The starting design is a 69-residue minibinder that lays two helices against an ERCC4 domain-containing protein from Methanosarcinales.

Target sequence: MKRYKIVVDSKEKDSGVVKALENQDLEIEIATLEAGDYIVNHSIAFKRLTINDILKSIFKGEKLSSKIGDMTSIYERPILIIEGDDPFFPSRPFNLSFIQNFLKTIAVSFGVSTLFTLNEEQTAEVISYIARAEHLNKPEPSRIQDLQ

Starting sequence: NKKKKLKKFKKRILKALDEYYEVVAVIMRQYEKNKKKGDDEEAEKEADRKMKEADRKYQAQLDEIYREN

Binder helix 1 runs along a largely hydrophobic surface, from the target's F110 past F102 and F98 to I58 and F59. Helix 2 meets the target's P93–N95 loop and hydrogen-bonds to its S97, N101, T105 and S109. All structures and binding outcomes here are computed, and none has been tested by experiment.

The first design makes the change Y58->E in helix 2, where the tyrosine rests against the target's N101 and hydrogen-bonds to T105. In this variant, predicted recognition of the target is far poorer, so the parent sequence stays. Glutamate finds no lasting contact, and the binder's D48 also loses its hold on the target's loop. The long aromatic side chain probably bridges a gap that glutamate cannot.

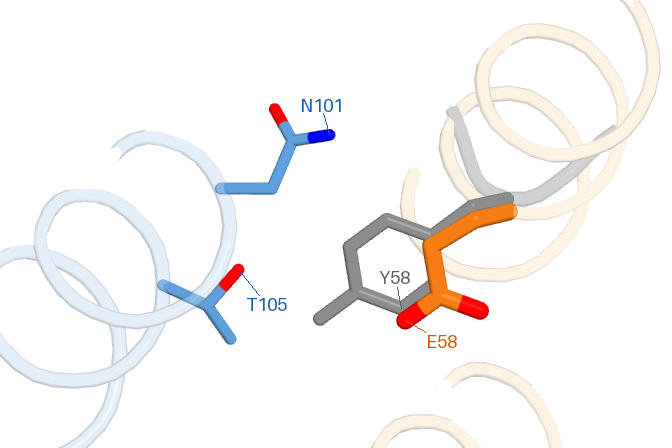
Y58->E beside the target's N101 and T105, with the old side chain gray, the new one orange and target residues blue. Only one of the repeated predictions is pictured each time, with dashes for its possible hydrogen bonds; a bond that most other predictions lack is treated as absent in the text.

Y21->F removes the hydroxyl from a helix 1 tyrosine that touches the target's I58, F98 and F102 and hydrogen-bonds to the F98 backbone. Predicted binding after this change is stronger, and F21 enters the parent sequence. The ring keeps I58 and F102 but gives up F98. In such oily surroundings, the hydrogen bond may not have repaid the cost of burying a hydroxyl.

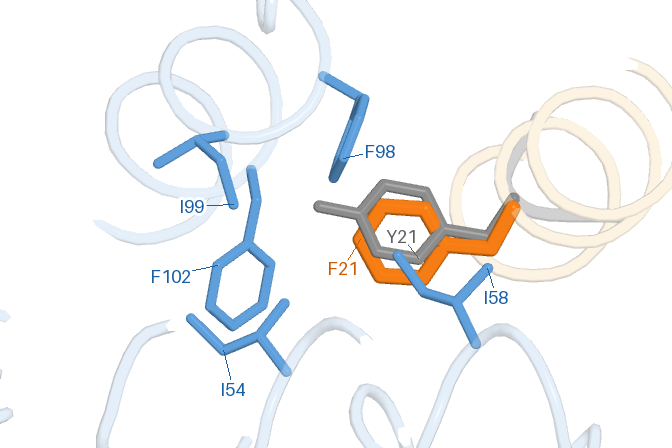
Y21->F among the target's I54, I58, F98, I99 and F102.

The next design combines D18->Q, F21->A and L62->Q. D18 hydrogen-bonds to the target's S65, F21 lies against I58 and F102, and L62 only grazes T105. My guess from the prediction is that the trio weakens binding, and it is dropped. Both glutamines make only glancing contact, and alanine touches just F98. The missing ring and the lost S65 bond are both plausible causes.

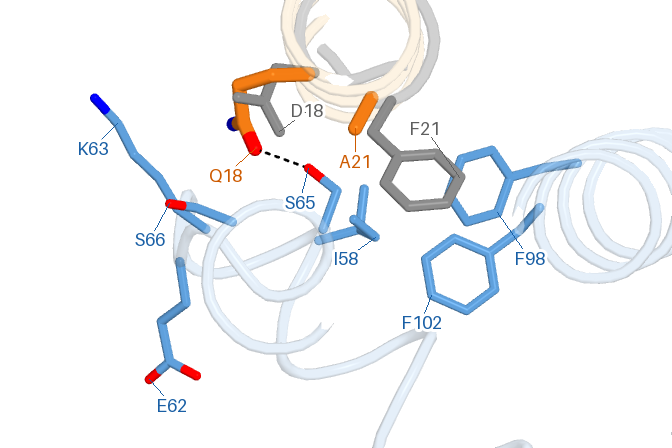
F21->A and D18->Q near the target's I58, S65, F98 and F102.

L14->Y, L17->H and M28->Y alter three hydrophobic residues of helix 1. L14 meets the target's S65 and F110, L17 meets F102, and M28 meets L55, F59 and F98. Relative to the parent sequence, the modelled set seems to strongly disfavor complex formation and is not kept. H17 gains a hydrogen bond to the target's T105, but Y14 loses S65, Y28 trades L55 and F98 for F94, and the binder's K10 and I13 leave F110. The bulkier, more polar rings may unseat the helix.

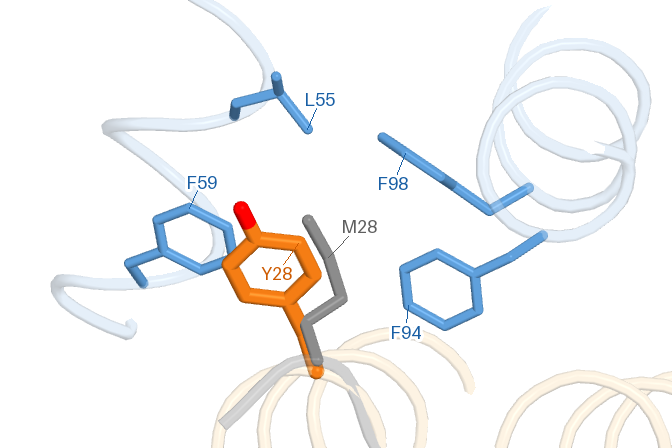
M28->Y with the target's L55, F59, F94 and F98.

R29->L, E44->V and Y58->S replace an arginine bonded to the target's F59 backbone, a glutamate against P93, and the tyrosine spanning N101 and T105. In this variant, recognition is predicted to be poorer, and the parent sequence stands. L29 touches F59 without the hydrogen bond, V44 keeps P93, and S58 has no stable partner. Losing Y58 may again matter, though the changes are not separated.

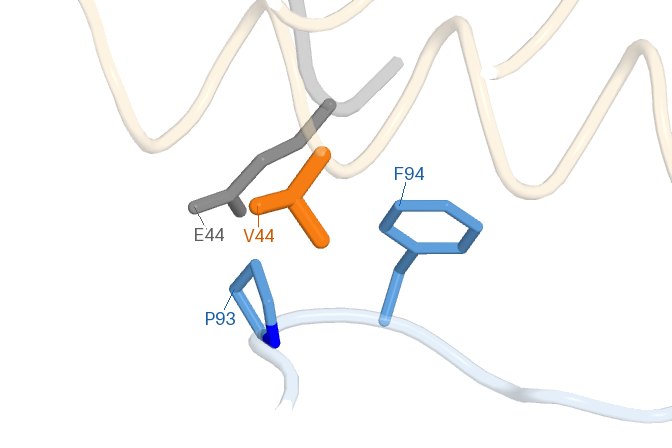
E44->V beside the target's P93 and F94.

Another design takes Y20->T, R29->F and Y58->L. Y20 touches the target's F98 and hydrogen-bonds to N101, while R29 and Y58 bond to the F59 backbone and T105 respectively. Computed binding after these changes is weaker, so none is retained. T20 falls out of contact, F29 lies against F59, and L58 reaches only N101. Hydrophobic contact apparently does not make up for the lost bonds and tyrosine rings.

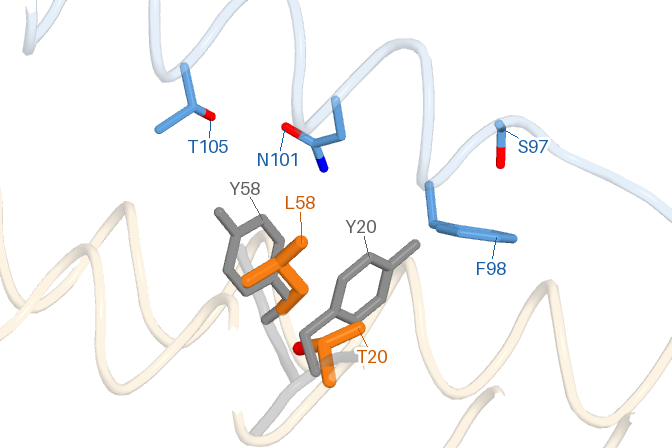
Y20->T and Y58->L near the target's S97, F98, N101 and T105.

K10->R, D48->N and Y66->H come together. K10 leans on the target's F110, D48 touches F94 and bonds to the N95 backbone, and Y66 bonds to S109. I expect from the model that the combination strengthens binding, and all three join the parent sequence. R10 keeps F110 and adds a hydrogen bond to the S109 backbone, N48 preserves the loop contacts, and H66 merely brushes S109. The new backbone bond could explain the gain, but this design alone cannot assign credit.

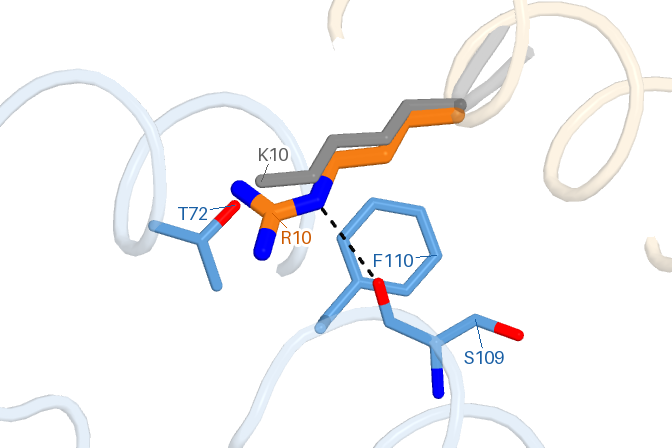
K10->R with the target's T72, S109 and F110.

K4->E, E44->L and M51->V change a lysine away from the interface, a glutamate against the target's P93 and F94, and a methionine against F98. Relative to the parent sequence, they seem to leave predicted complex formation about the same and are not adopted. E4 remains out of contact, L44 keeps both partners, and V51 shifts to F94 and N95. The loop region appears to accept more than one packing arrangement.

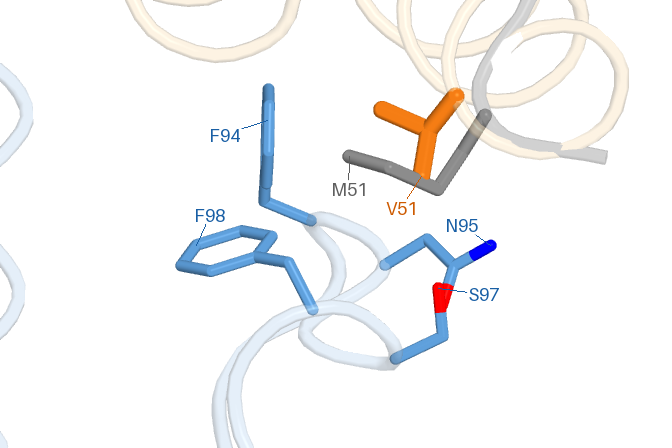
M51->V near the target's F94, N95, S97 and F98.

K8->R changes a helix 1 residue with no lasting target contact. In this variant, modelled recognition is intact, and the parent sequence keeps its lysine. Arginine also finds no partner, so swapping one positive charge for another likely matters little here.

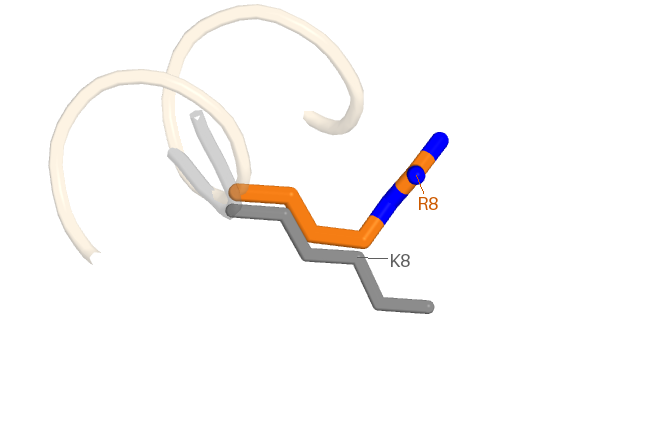
K8->R, with no target residue close enough to be drawn.

A25->G removes a methyl group that rests on the target's I58. Predicted binding after the change is about the same, and alanine stays. Glycine scarcely reaches I58, while the binder's L14 picks up the target's G69 and its E32 picks up F59. The methyl seems to contribute little, or these contacts offset its loss.

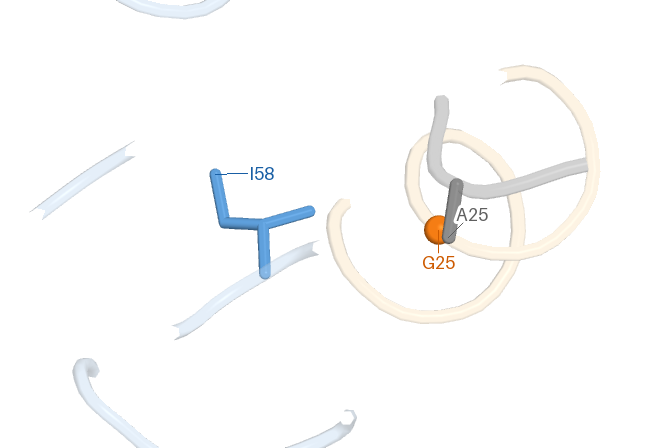
A25->G beside the target's I58.

L17->I reshapes a side chain that now lies against the target's S65 and F102. My guess from the model is that it leaves binding essentially unchanged, so leucine remains. Isoleucine holds both contacts and adds T105, suggesting that either aliphatic shape suits the site.

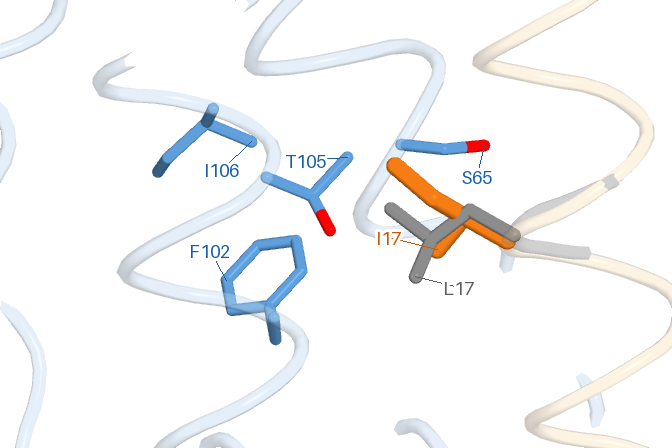
L17->I among the target's S65, F102, T105 and I106.

R10->A shortens the arginine that touches the target's F110 and bonds to the S109 backbone. Relative to the parent sequence, it seems to disfavor complex formation in the prediction and is set aside. Alanine still meets F110 but has no side-chain donor, which points to the hydrogen bond or the arginine's length.

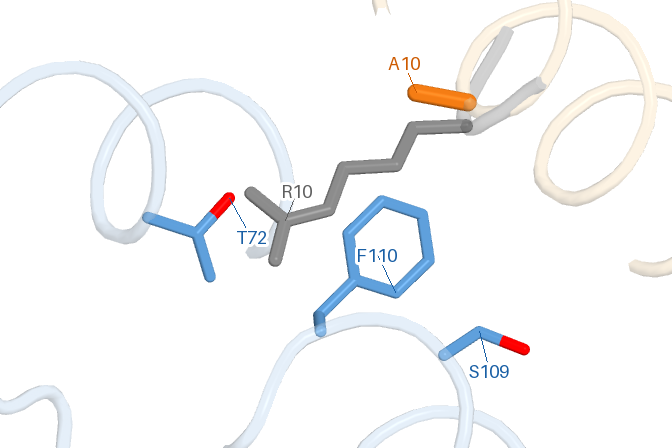
R10->A near the target's T72, S109 and F110.

A25->T puts a branched, polar residue where alanine meets the target's I58. In this variant, predicted recognition is poorer, and the change is not kept. Threonine bonds to the I58 backbone, but the binder's V24 loses I58 and its E44 loses F94. Since glycine is tolerated, the extra bulk probably disturbs a close fit.

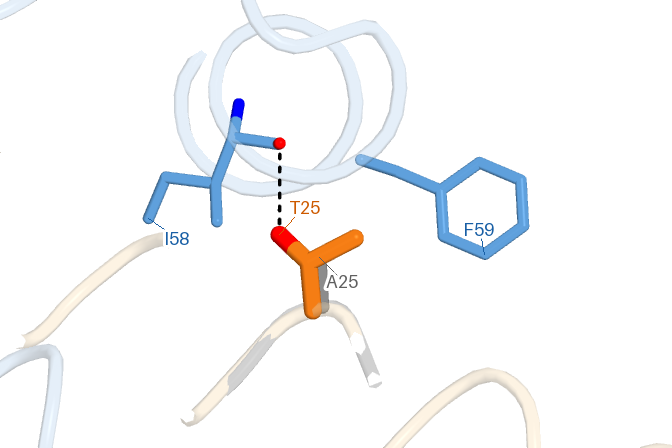
A25->T beside the target's I58 and F59.

R10->K restores the starting lysine in place of the arginine that engages the target's S109 and F110. Computed binding after this reversal is weaker, so arginine stays. Lysine keeps F110 but lacks the backbone bond. A long, positive side chain is evidently not enough, and the guanidinium group probably accounts for at least part of the earlier three-change gain.

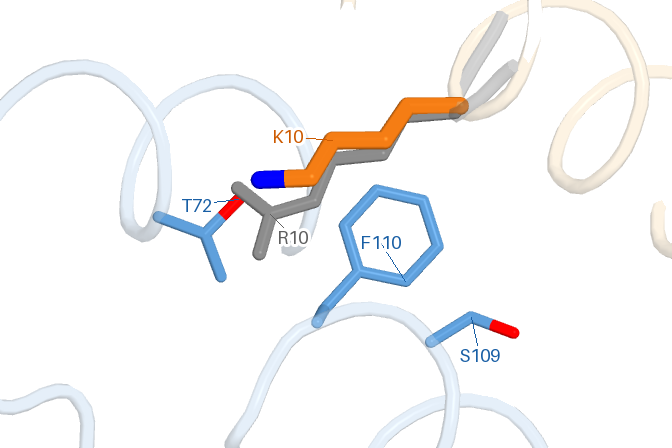
R10->K with the target's T72, S109 and F110.

Y20->F removes the hydroxyl from a tyrosine that lies against the target's F98 and N101 and hydrogen-bonds to N101. I expect from the prediction that this weakens binding, and the parent sequence keeps Y20. The ring retains both contacts and only the bond goes. Unlike the hydroxyl at binder position 21, this one seems to earn its place by pairing with a polar side chain.

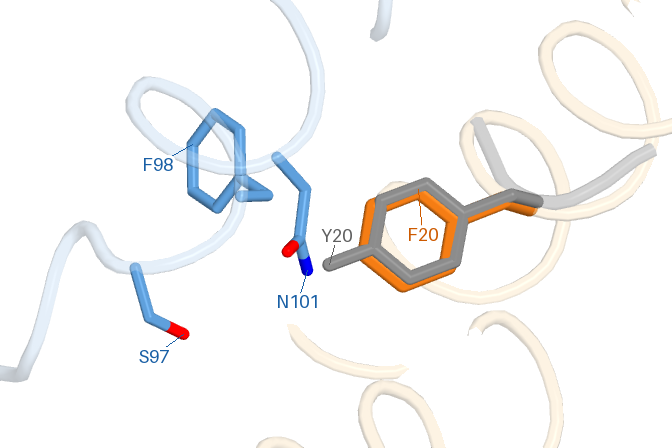
Y20->F near the target's S97, F98 and N101.

L14->M, L17->D and M28->K alter the residues that meet the target's S65 and F110, S65 and F102, and F59, respectively. Relative to the parent sequence, the modelled combination seems to strongly disfavor complex formation and is discarded. M14 touches S66, G69 and F110, D17 bonds to S65 and T105 but leaves F102, and K28 lies along F59 and F94. The binder's A25 loses I58, and its R29 loses the F59 bond. Placing charges on a hydrophobic face is the likely cost, though no change is isolated.

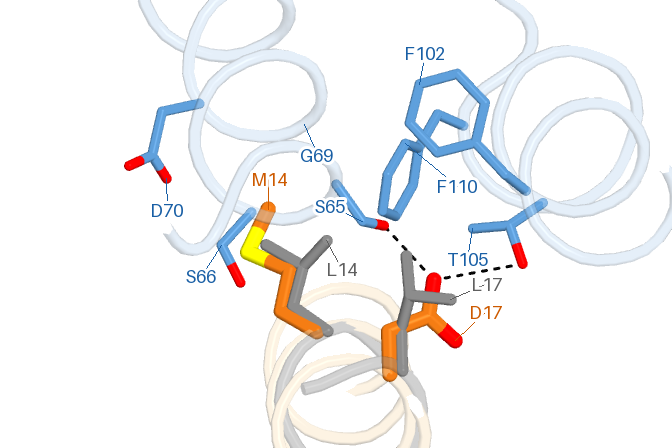
L14->M and L17->D near the target's S65, G69, F102, T105 and F110.

The best design overall carries K10->R, Y21->F, D48->N and Y66->H. It is predicted to bind far better than the start, with a confidently modelled interface.

Final sequence: NKKKKLKKFRKRILKALDEYFEVVAVIMRQYEKNKKKGDDEEAEKEANRKMKEADRKYQAQLDEIHREN

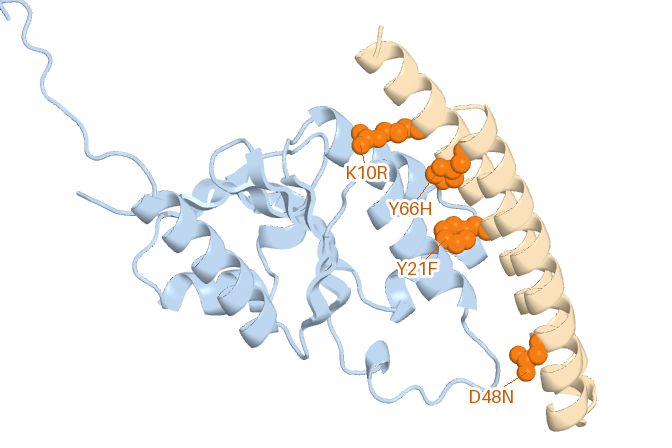
The final complex, with the target pale blue, the binder pale orange and side chains that differ from the start as orange spheres.

For this target, the predictions favor a hydrophobic helix face bordered by well-placed hydrogen bonds. The best-supported binder choices are phenylalanine at 21 against the target's I58 and F102, arginine at 10 for the S109 backbone and F110, and tyrosines at 20 and 58 for N101 and T105. Position 17 takes leucine or isoleucine, and 25 prefers alanine or glycine. L14, D18, M28 and R29 are worth keeping, although they were changed only in combinations. The binder's 44 and 51, near the target's loop, look more forgiving. The predictions argue against shortening the two tyrosines, crowding position 25, or putting charged or bulky polar residues on the hydrophobic face, even when they bring a new hydrogen bond.